# Editing a minibinder against a gammaproteobacterial acetyltransferase

A tryptophan, the only one in the target sequence, sits on a helix in a binding site made mostly of loops. The target is an acetyltransferase from Gammaproteobacteria, possibly just one domain of it, and the binder was an 89-residue miniprotein.

Target sequence: MFLKETRTGDLVDVIDMGSLINPFTRQVDVQYQSGEDLADPVTIDKQNLAFPSGEQLPECWINGYYRFKQG

Starting binder: ELVEKIFSGMSEKEIEKLFLKIAKILYPFFAKLFKKAGPGSAPITNKLIVHQVKASIQAFLAKRFKSKKAFKKAMKILDKVLKENFGLN

The predicted pose of the binder on its target:
């Protein structure tokens, strides 16, 4: 799945969807797509990622303690 | 590889048809990928899926185009196709 790094606008590819959607992992391995060379995966914080549209990631992918806080 | 050379031999209409064909394959793939992510706090929208399609094609072409002008021209055609056929705004 392709995401955008919010600081740079760089396009990255997330290989392991399980890690991306797991709310108890704060980091995910990504491959930057902006270079001509195949980049080795690097681990970055999910909080620094957005959808390519610019929309924020669902909170339930970032915070395993995201509950339906009443109110 | 030969992708840039193939595009240079194609008319704009031929390129549009190719992009539409590819987008029709990728759209359900990315829609399924969002469904696999499970029920999130945000609804799955057409915008999210279409931007995934665009990002996939962009990444593929960026690695295979040496000319920045040819790449930007191809991306303009892609944007037109996605706007006209998938409602990207």
């Amino acid at each position: 799945m392709f995401l955008k790094e919010t600081r740079t606008g760089d396009l990255v590819d997330v290989i392991d969807m399980g890690s991306l959607i797991n709310p108890f992992t704060r980091q995910v391995d990504v491959q930057y797509q902006s270079g001509e060379d195949l980049a080795d995966p690097v681990t970055i914080d999910k909080q620094n990622l957005a959808f390519p549209s610019g929309e924020q990631l669902p909170e339930c992918w970032i915070n395993g303690y995201y509950r339906f806080k009443q109110g | 590889e030969l992708v840039e050379k193939i595009f240079s031999g194609m008319s704009e209409k031929e390129i549009e048809k190719l992009f539409l064909k590819i987008a029709k394959i990728l759209y359900p793939f990315f829609a399924k990928l969002f469904k696999k992510a499970g029920p999130g706090s945000a609804p799955i929208t057409n915008k999210l899926i279409v931007h995934q399609v665009k990002a996939s094609i962009q990444a593929f072409l960026a690695k295979r185009f040496k000319s920045k002008k040819a790449f930007k021209k191809a991306m303009k055609i892609l944007d037109k196709v996605l706007k006209e056929n998938f409602g990207l705004n």

Nothing here was measured; every structure and every effect on binding was computed. Each round edited the incumbent, the best binder up to that point.

## Round 1: Ala42Tyr

The binder's Ala42, in a loop, had no consistent contact with the target. Introduced into the binder, Ala42Tyr left predicted affinity about the same, and the incumbent stayed. The tyrosine reached the target's Phe51 and Pro58, but that packing alone was apparently not enough.

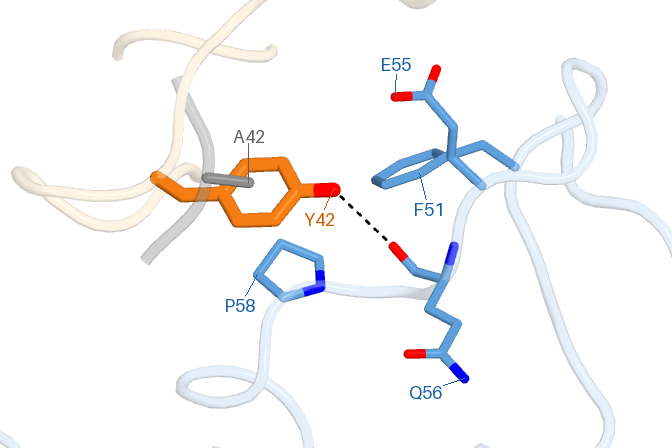
Ala42Tyr, with the old side chain gray, the new one orange, and target Phe51, Glu55, Gln56 and Pro58 blue. Throughout, dashed lines are the polar contacts of just the one model drawn; the text counts only contacts that most of the models share.

## Round 2: Ala55Leu

Ala55, in binder helix 3, nestled against the target's Phe2, Leu11 and Pro52. Ala55Leu was evaluated for its effect on binding, and the prediction was unfavorable. The variant could not be placed reliably on the target, probably because leucine overfilled a space suited to a methyl group.

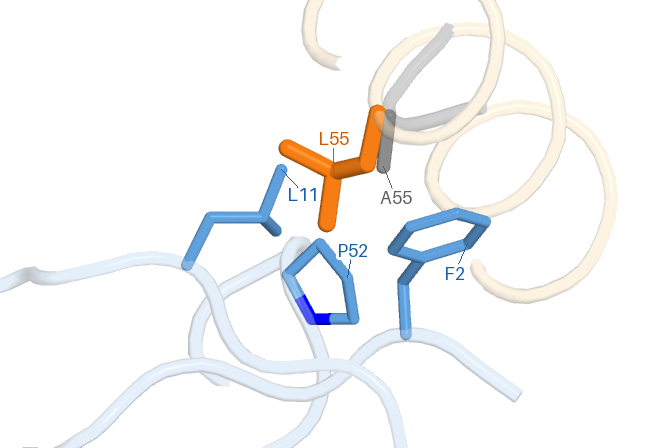
Ala55Leu overlaid on the earlier pose, with target Phe2, Leu11 and Pro52.

## Round 3: Ala37Val

Ala37, in binder helix 2, rested on the target's Trp61. What Ala37Val did to modelled binding was essentially nothing, and it was not kept. Valine touched target Met17 and Ile21 as well as Trp61, but binder Leu33 lost Met17, so gain and loss may have cancelled.

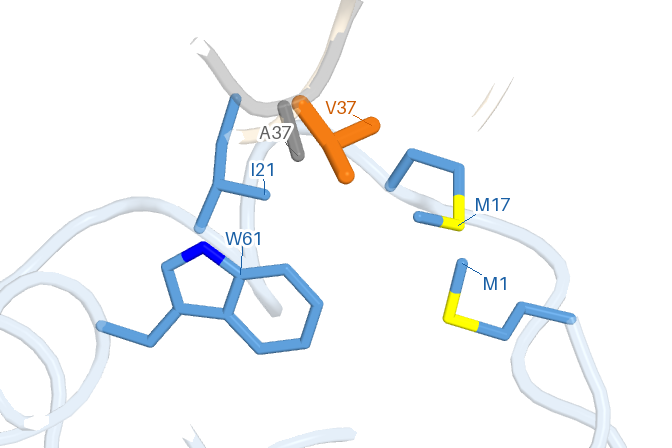
Ala37Val with target Met1, Met17, Ile21 and Trp61.

## Round 4: Phe30Tyr

Phe30, also in binder helix 2, lay against the target's Phe2. With Phe30Tyr introduced, predicted affinity was conserved, and the starting design remained the incumbent. The tyrosine only grazed Phe2, and its hydroxyl gained no hydrogen bond to the target.

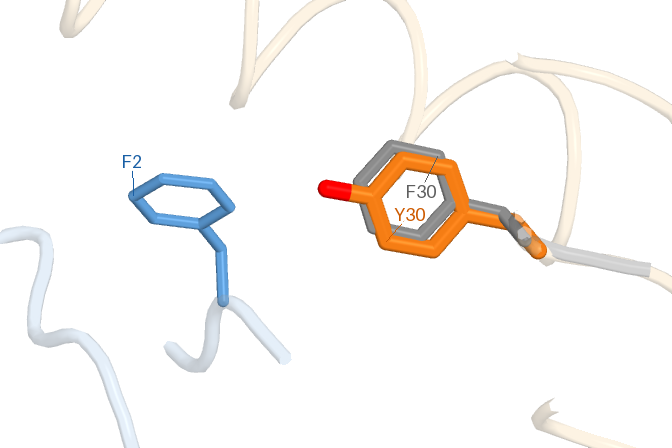
Phe30Tyr beside target Phe2.

## Round 5: Ala37Glu

This edit put a charge on binder position 37, where alanine met the target's Trp61. The call on predicted binding was unfavorable. No dependable bound arrangement emerged. Since valine had been tolerated, the likely problem was a longer, charged side chain among nonpolar neighbors, where shedding water is costly.

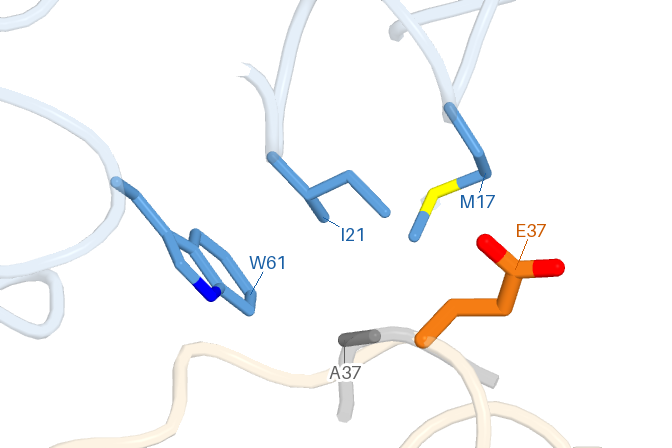
Ala37Glu overlaid on the earlier pose, with target Met17, Ile21 and Trp61.

## Round 6: Gly38Leu+Ala42Tyr

Neither Gly38 nor Ala42, both binder loop residues, touched the target steadily. Gly38Leu+Ala42Tyr improved predicted binding, and this variant became the incumbent.

Leu38 settled against the target's Phe51, Pro58 and Trp61, while Tyr42 met Phe51 and Pro58 and hydrogen-bonded to the backbone of target Gln56. Binder Pro39 gained target Pro58 and Cys60, and binder Gln52 gained target Pro52. In exchange, the binder's Phe30, Leu33 and Ala37 lost their packing against target Phe2, Met17 and Trp61, respectively.

Burial of a hydrophobic patch under the loop probably explained the gain. Ala42Tyr alone had been neutral, so the leucine mattered, but whether it needed the tyrosine was not tested.

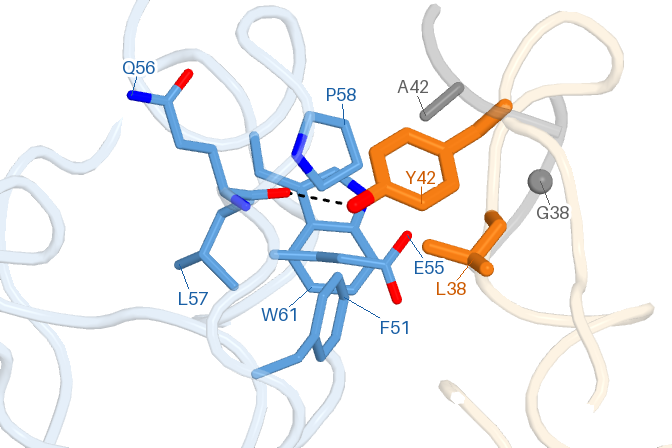
Gly38Leu+Ala42Tyr with target Phe51, Gln56, Pro58 and Trp61.

## Round 7: Leu48Pro

Leu48, in binder helix 3, leaned on the target's Phe51. Introducing Leu48Pro compromised predicted affinity. Proline merely brushed target Glu55. Binder Leu38 and Tyr42 also lost Phe51, and binder Pro39 lost target Pro58, although binder Ala37 and Gln52 regained packing on target Trp61 and Phe2. Proline lacks leucine's reach and a backbone amide hydrogen, so it may have unsettled both the helix and the adjoining loop.

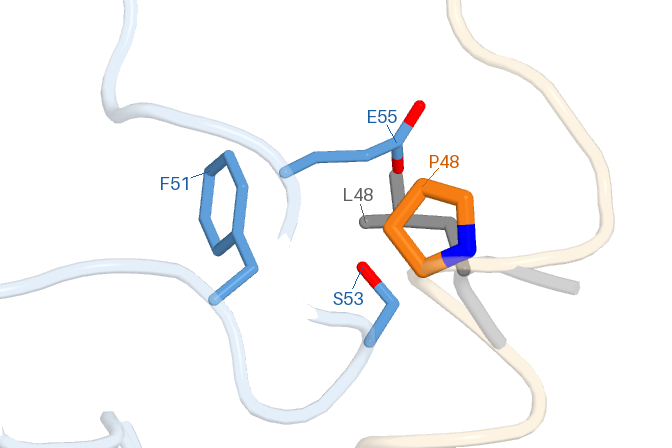
Leu48Pro with target Phe51, Ser53 and Glu55.

## Round 8: Ala37Gly+Tyr42Trp

Binder Ala37 now skimmed the target's Met17, Ile21 and Trp61, while binder Tyr42 engaged target Phe51, Pro58 and the Gln56 backbone. Ala37Gly+Tyr42Trp was evaluated, and the computed effect on binding was strongly unfavorable. The complex could not be modelled with confidence. Glycine may have loosened helix 2, and tryptophan is bulkier than tyrosine and lacks its hydroxyl, but neither edit was tested alone.

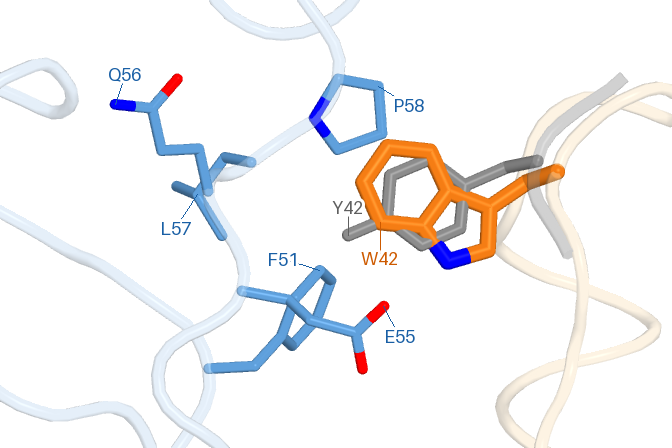
Tyr42Trp with target Phe51, Glu55, Gln56, Leu57 and Pro58.

## Round 9: His51Leu

The binder's His51, in helix 3, lay over the target's Pro52 and Ser53. What His51Leu did to predicted binding was reduce it. Leucine kept both contacts, and binder Gln52 added packing on target Phe2, so the contacts did not explain the drop. This stretch of target loop may prefer a ring or a polar group.

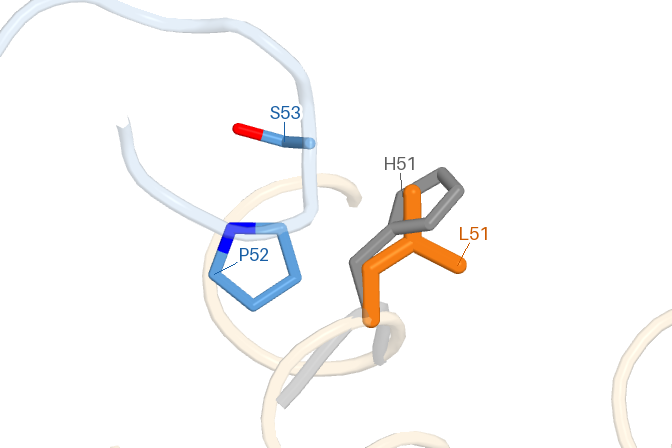
His51Leu with target Pro52 and Ser53.

## Round 10: Ala31Lys+Ala59Ser

Ala31, in binder helix 2, had no regular target partner, whereas Ala59, in helix 3, touched the target's Phe2 and Gln33. Introduced together, Ala31Lys+Ala59Ser conserved predicted affinity, and neither was carried forward. Lys31 found no partner either. Ser59 kept both contacts and hydrogen-bonded to Gln33, and binder Gln52 again packed against Phe2. The new bond may only have replaced one to water.

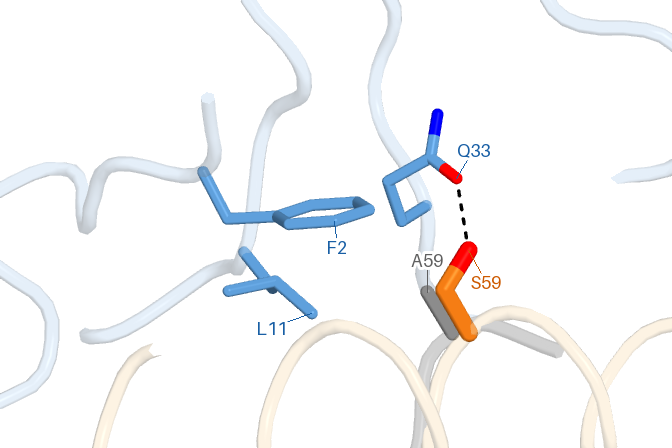
Ala59Ser with target Phe2, Leu11 and Gln33.

## Round 11: His51Tyr

Binder His51, against target Pro52 and Ser53, was next changed to tyrosine. The call on predicted binding was neutral, so histidine stayed. Tyrosine made the same contacts and, as another flat ring bearing a polar group, plausibly filled the same role.

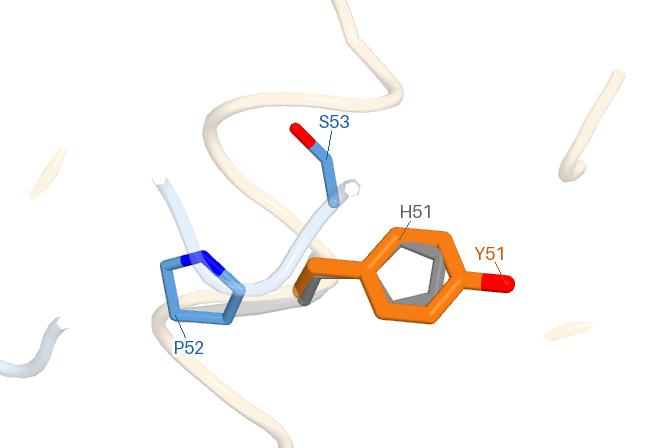
His51Tyr with target Pro52 and Ser53.

## Round 12: Phe30Tyr

In the current incumbent, binder Phe30 had no lasting target contact. Relative to that design, Phe30Tyr improved predicted binding and was carried forward. Tyr30 lightly touched target Phe2, and binder Gln52 packed against the same ring. That packing had also appeared in variants that did not improve, so it was a weak explanation. The contrast with round 4 suggested that the edit's value depended on the altered loop.

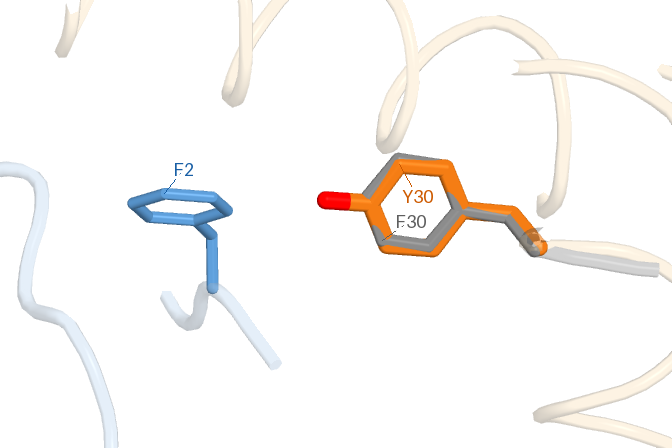
Phe30Tyr beside target Phe2.

## Round 13: Tyr42Ala+Gln52Met

Binder Tyr42 covered target Phe51 and Pro58 and bonded to the Gln56 backbone. Gln52, in binder helix 3, contacted target Phe2 and Pro52 and bonded to the Phe2 backbone. Introduced into the binder, Tyr42Ala+Gln52Met severely compromised predicted affinity. No trustworthy placement was found. Losing two side chains that hydrogen-bonded to the target's backbone was a likely cause, though their shares could not be separated.

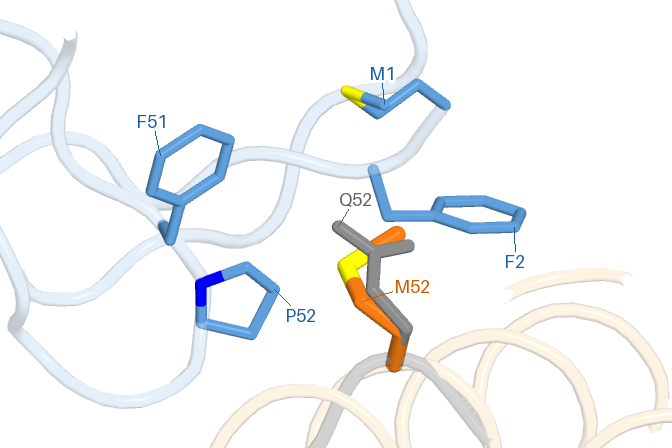
Gln52Met overlaid on the earlier pose, with target Met1, Phe2, Phe51 and Pro52.

## Round 14: Thr45Trp+His51Phe

Thr45, in a binder loop, just reached the target's Glu55, and binder His51 still met target Pro52 and Ser53. Thr45Trp+His51Phe was evaluated for binding, and the prediction was unfavorable. Trp45 pressed against Glu55, and the new phenylalanine kept histidine's contacts. Either a bulky ring beside a carboxylate or lost polarity at binder position 51 could have been responsible.

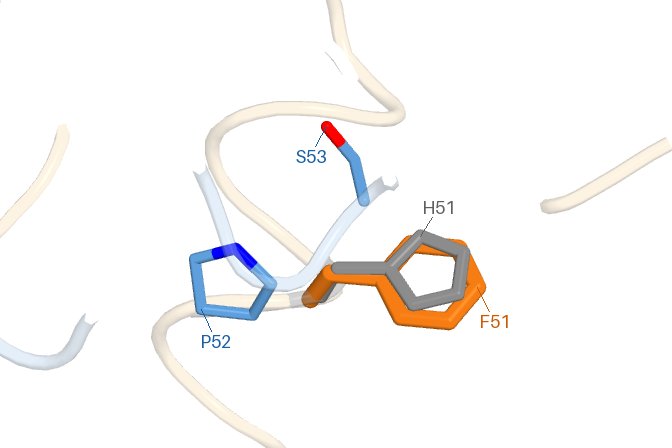
His51Phe with target Pro52 and Ser53.

## Round 15: His51Ser

This edit shortened binder His51, the partner of target Pro52 and Ser53, to a small polar residue. Relative to the incumbent, His51Ser reduced modelled binding. Serine still touched both, suggesting that polarity without a ring's broad face was insufficient.

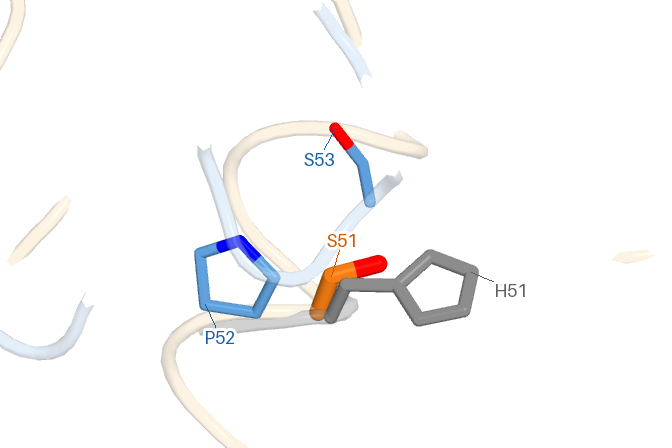
His51Ser with target Pro52 and Ser53.

## Round 16: Glu1Ser

Glu1, at the binder's amino terminus, made no stable target contact. Introducing Glu1Ser improved predicted affinity, and the variant became the incumbent. Ser1 made none either, so the contacts offered no explanation.

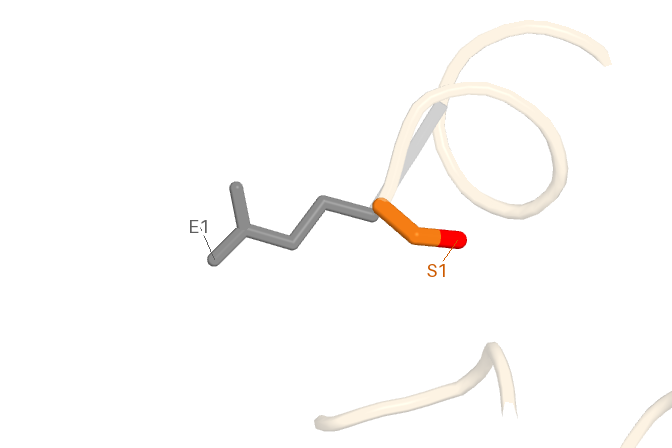
Glu1Ser, with no target residue near enough to draw.

## The resulting design

The best design overall carried Glu1Ser+Phe30Tyr+Gly38Leu+Ala42Tyr. It was predicted to bind far better than the start, with a confidently modelled interface.

Final binder: SLVEKIFSGMSEKEIEKLFLKIAKILYPFYAKLFKKALPGSYPITNKLIVHQVKASIQAFLAKRFKSKKAFKKAMKILDKVLKENFGLN

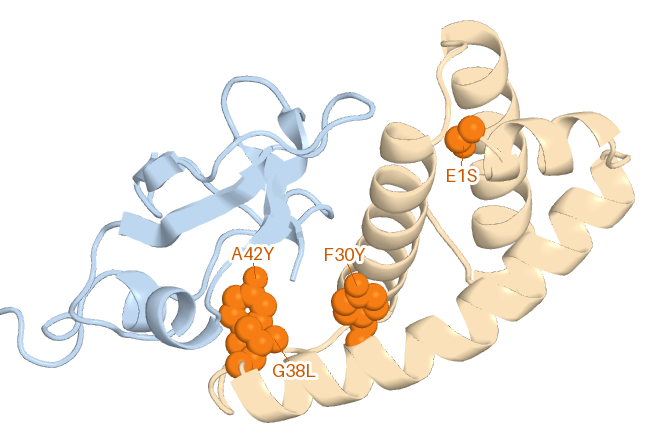
The whole final complex, with the target pale blue, the binder pale orange, and side chains that differ from the start as orange spheres.

## What this target wants from a binder

The predictions favored hydrophobic cover for the target's Phe51, Pro58 and Trp61, supplied by binder Leu38 and Tyr42 alongside Phe34, Pro39 and Leu48. They also favored a close fit of helix 3 around target Phe2, with small side chains at binder positions 55 and 59.

The preferred models had hydrogen bonds from binder Tyr42 and Gln52 to the target's backbone, and from binder Lys63 to target Gln33. Binder position 51 did best with a polar ring, histidine or tyrosine. Tyrosine at 30 and serine at 1 were favored in the presence of the edited loop, for unclear reasons.

The predictions argued against leucine's bulk at binder position 55, a negative charge at 37, proline at 48, and leucine or serine at 51. Thr45Trp+His51Phe was also disfavored, and the largest predicted losses came from the two paired edits that included replacing Tyr42.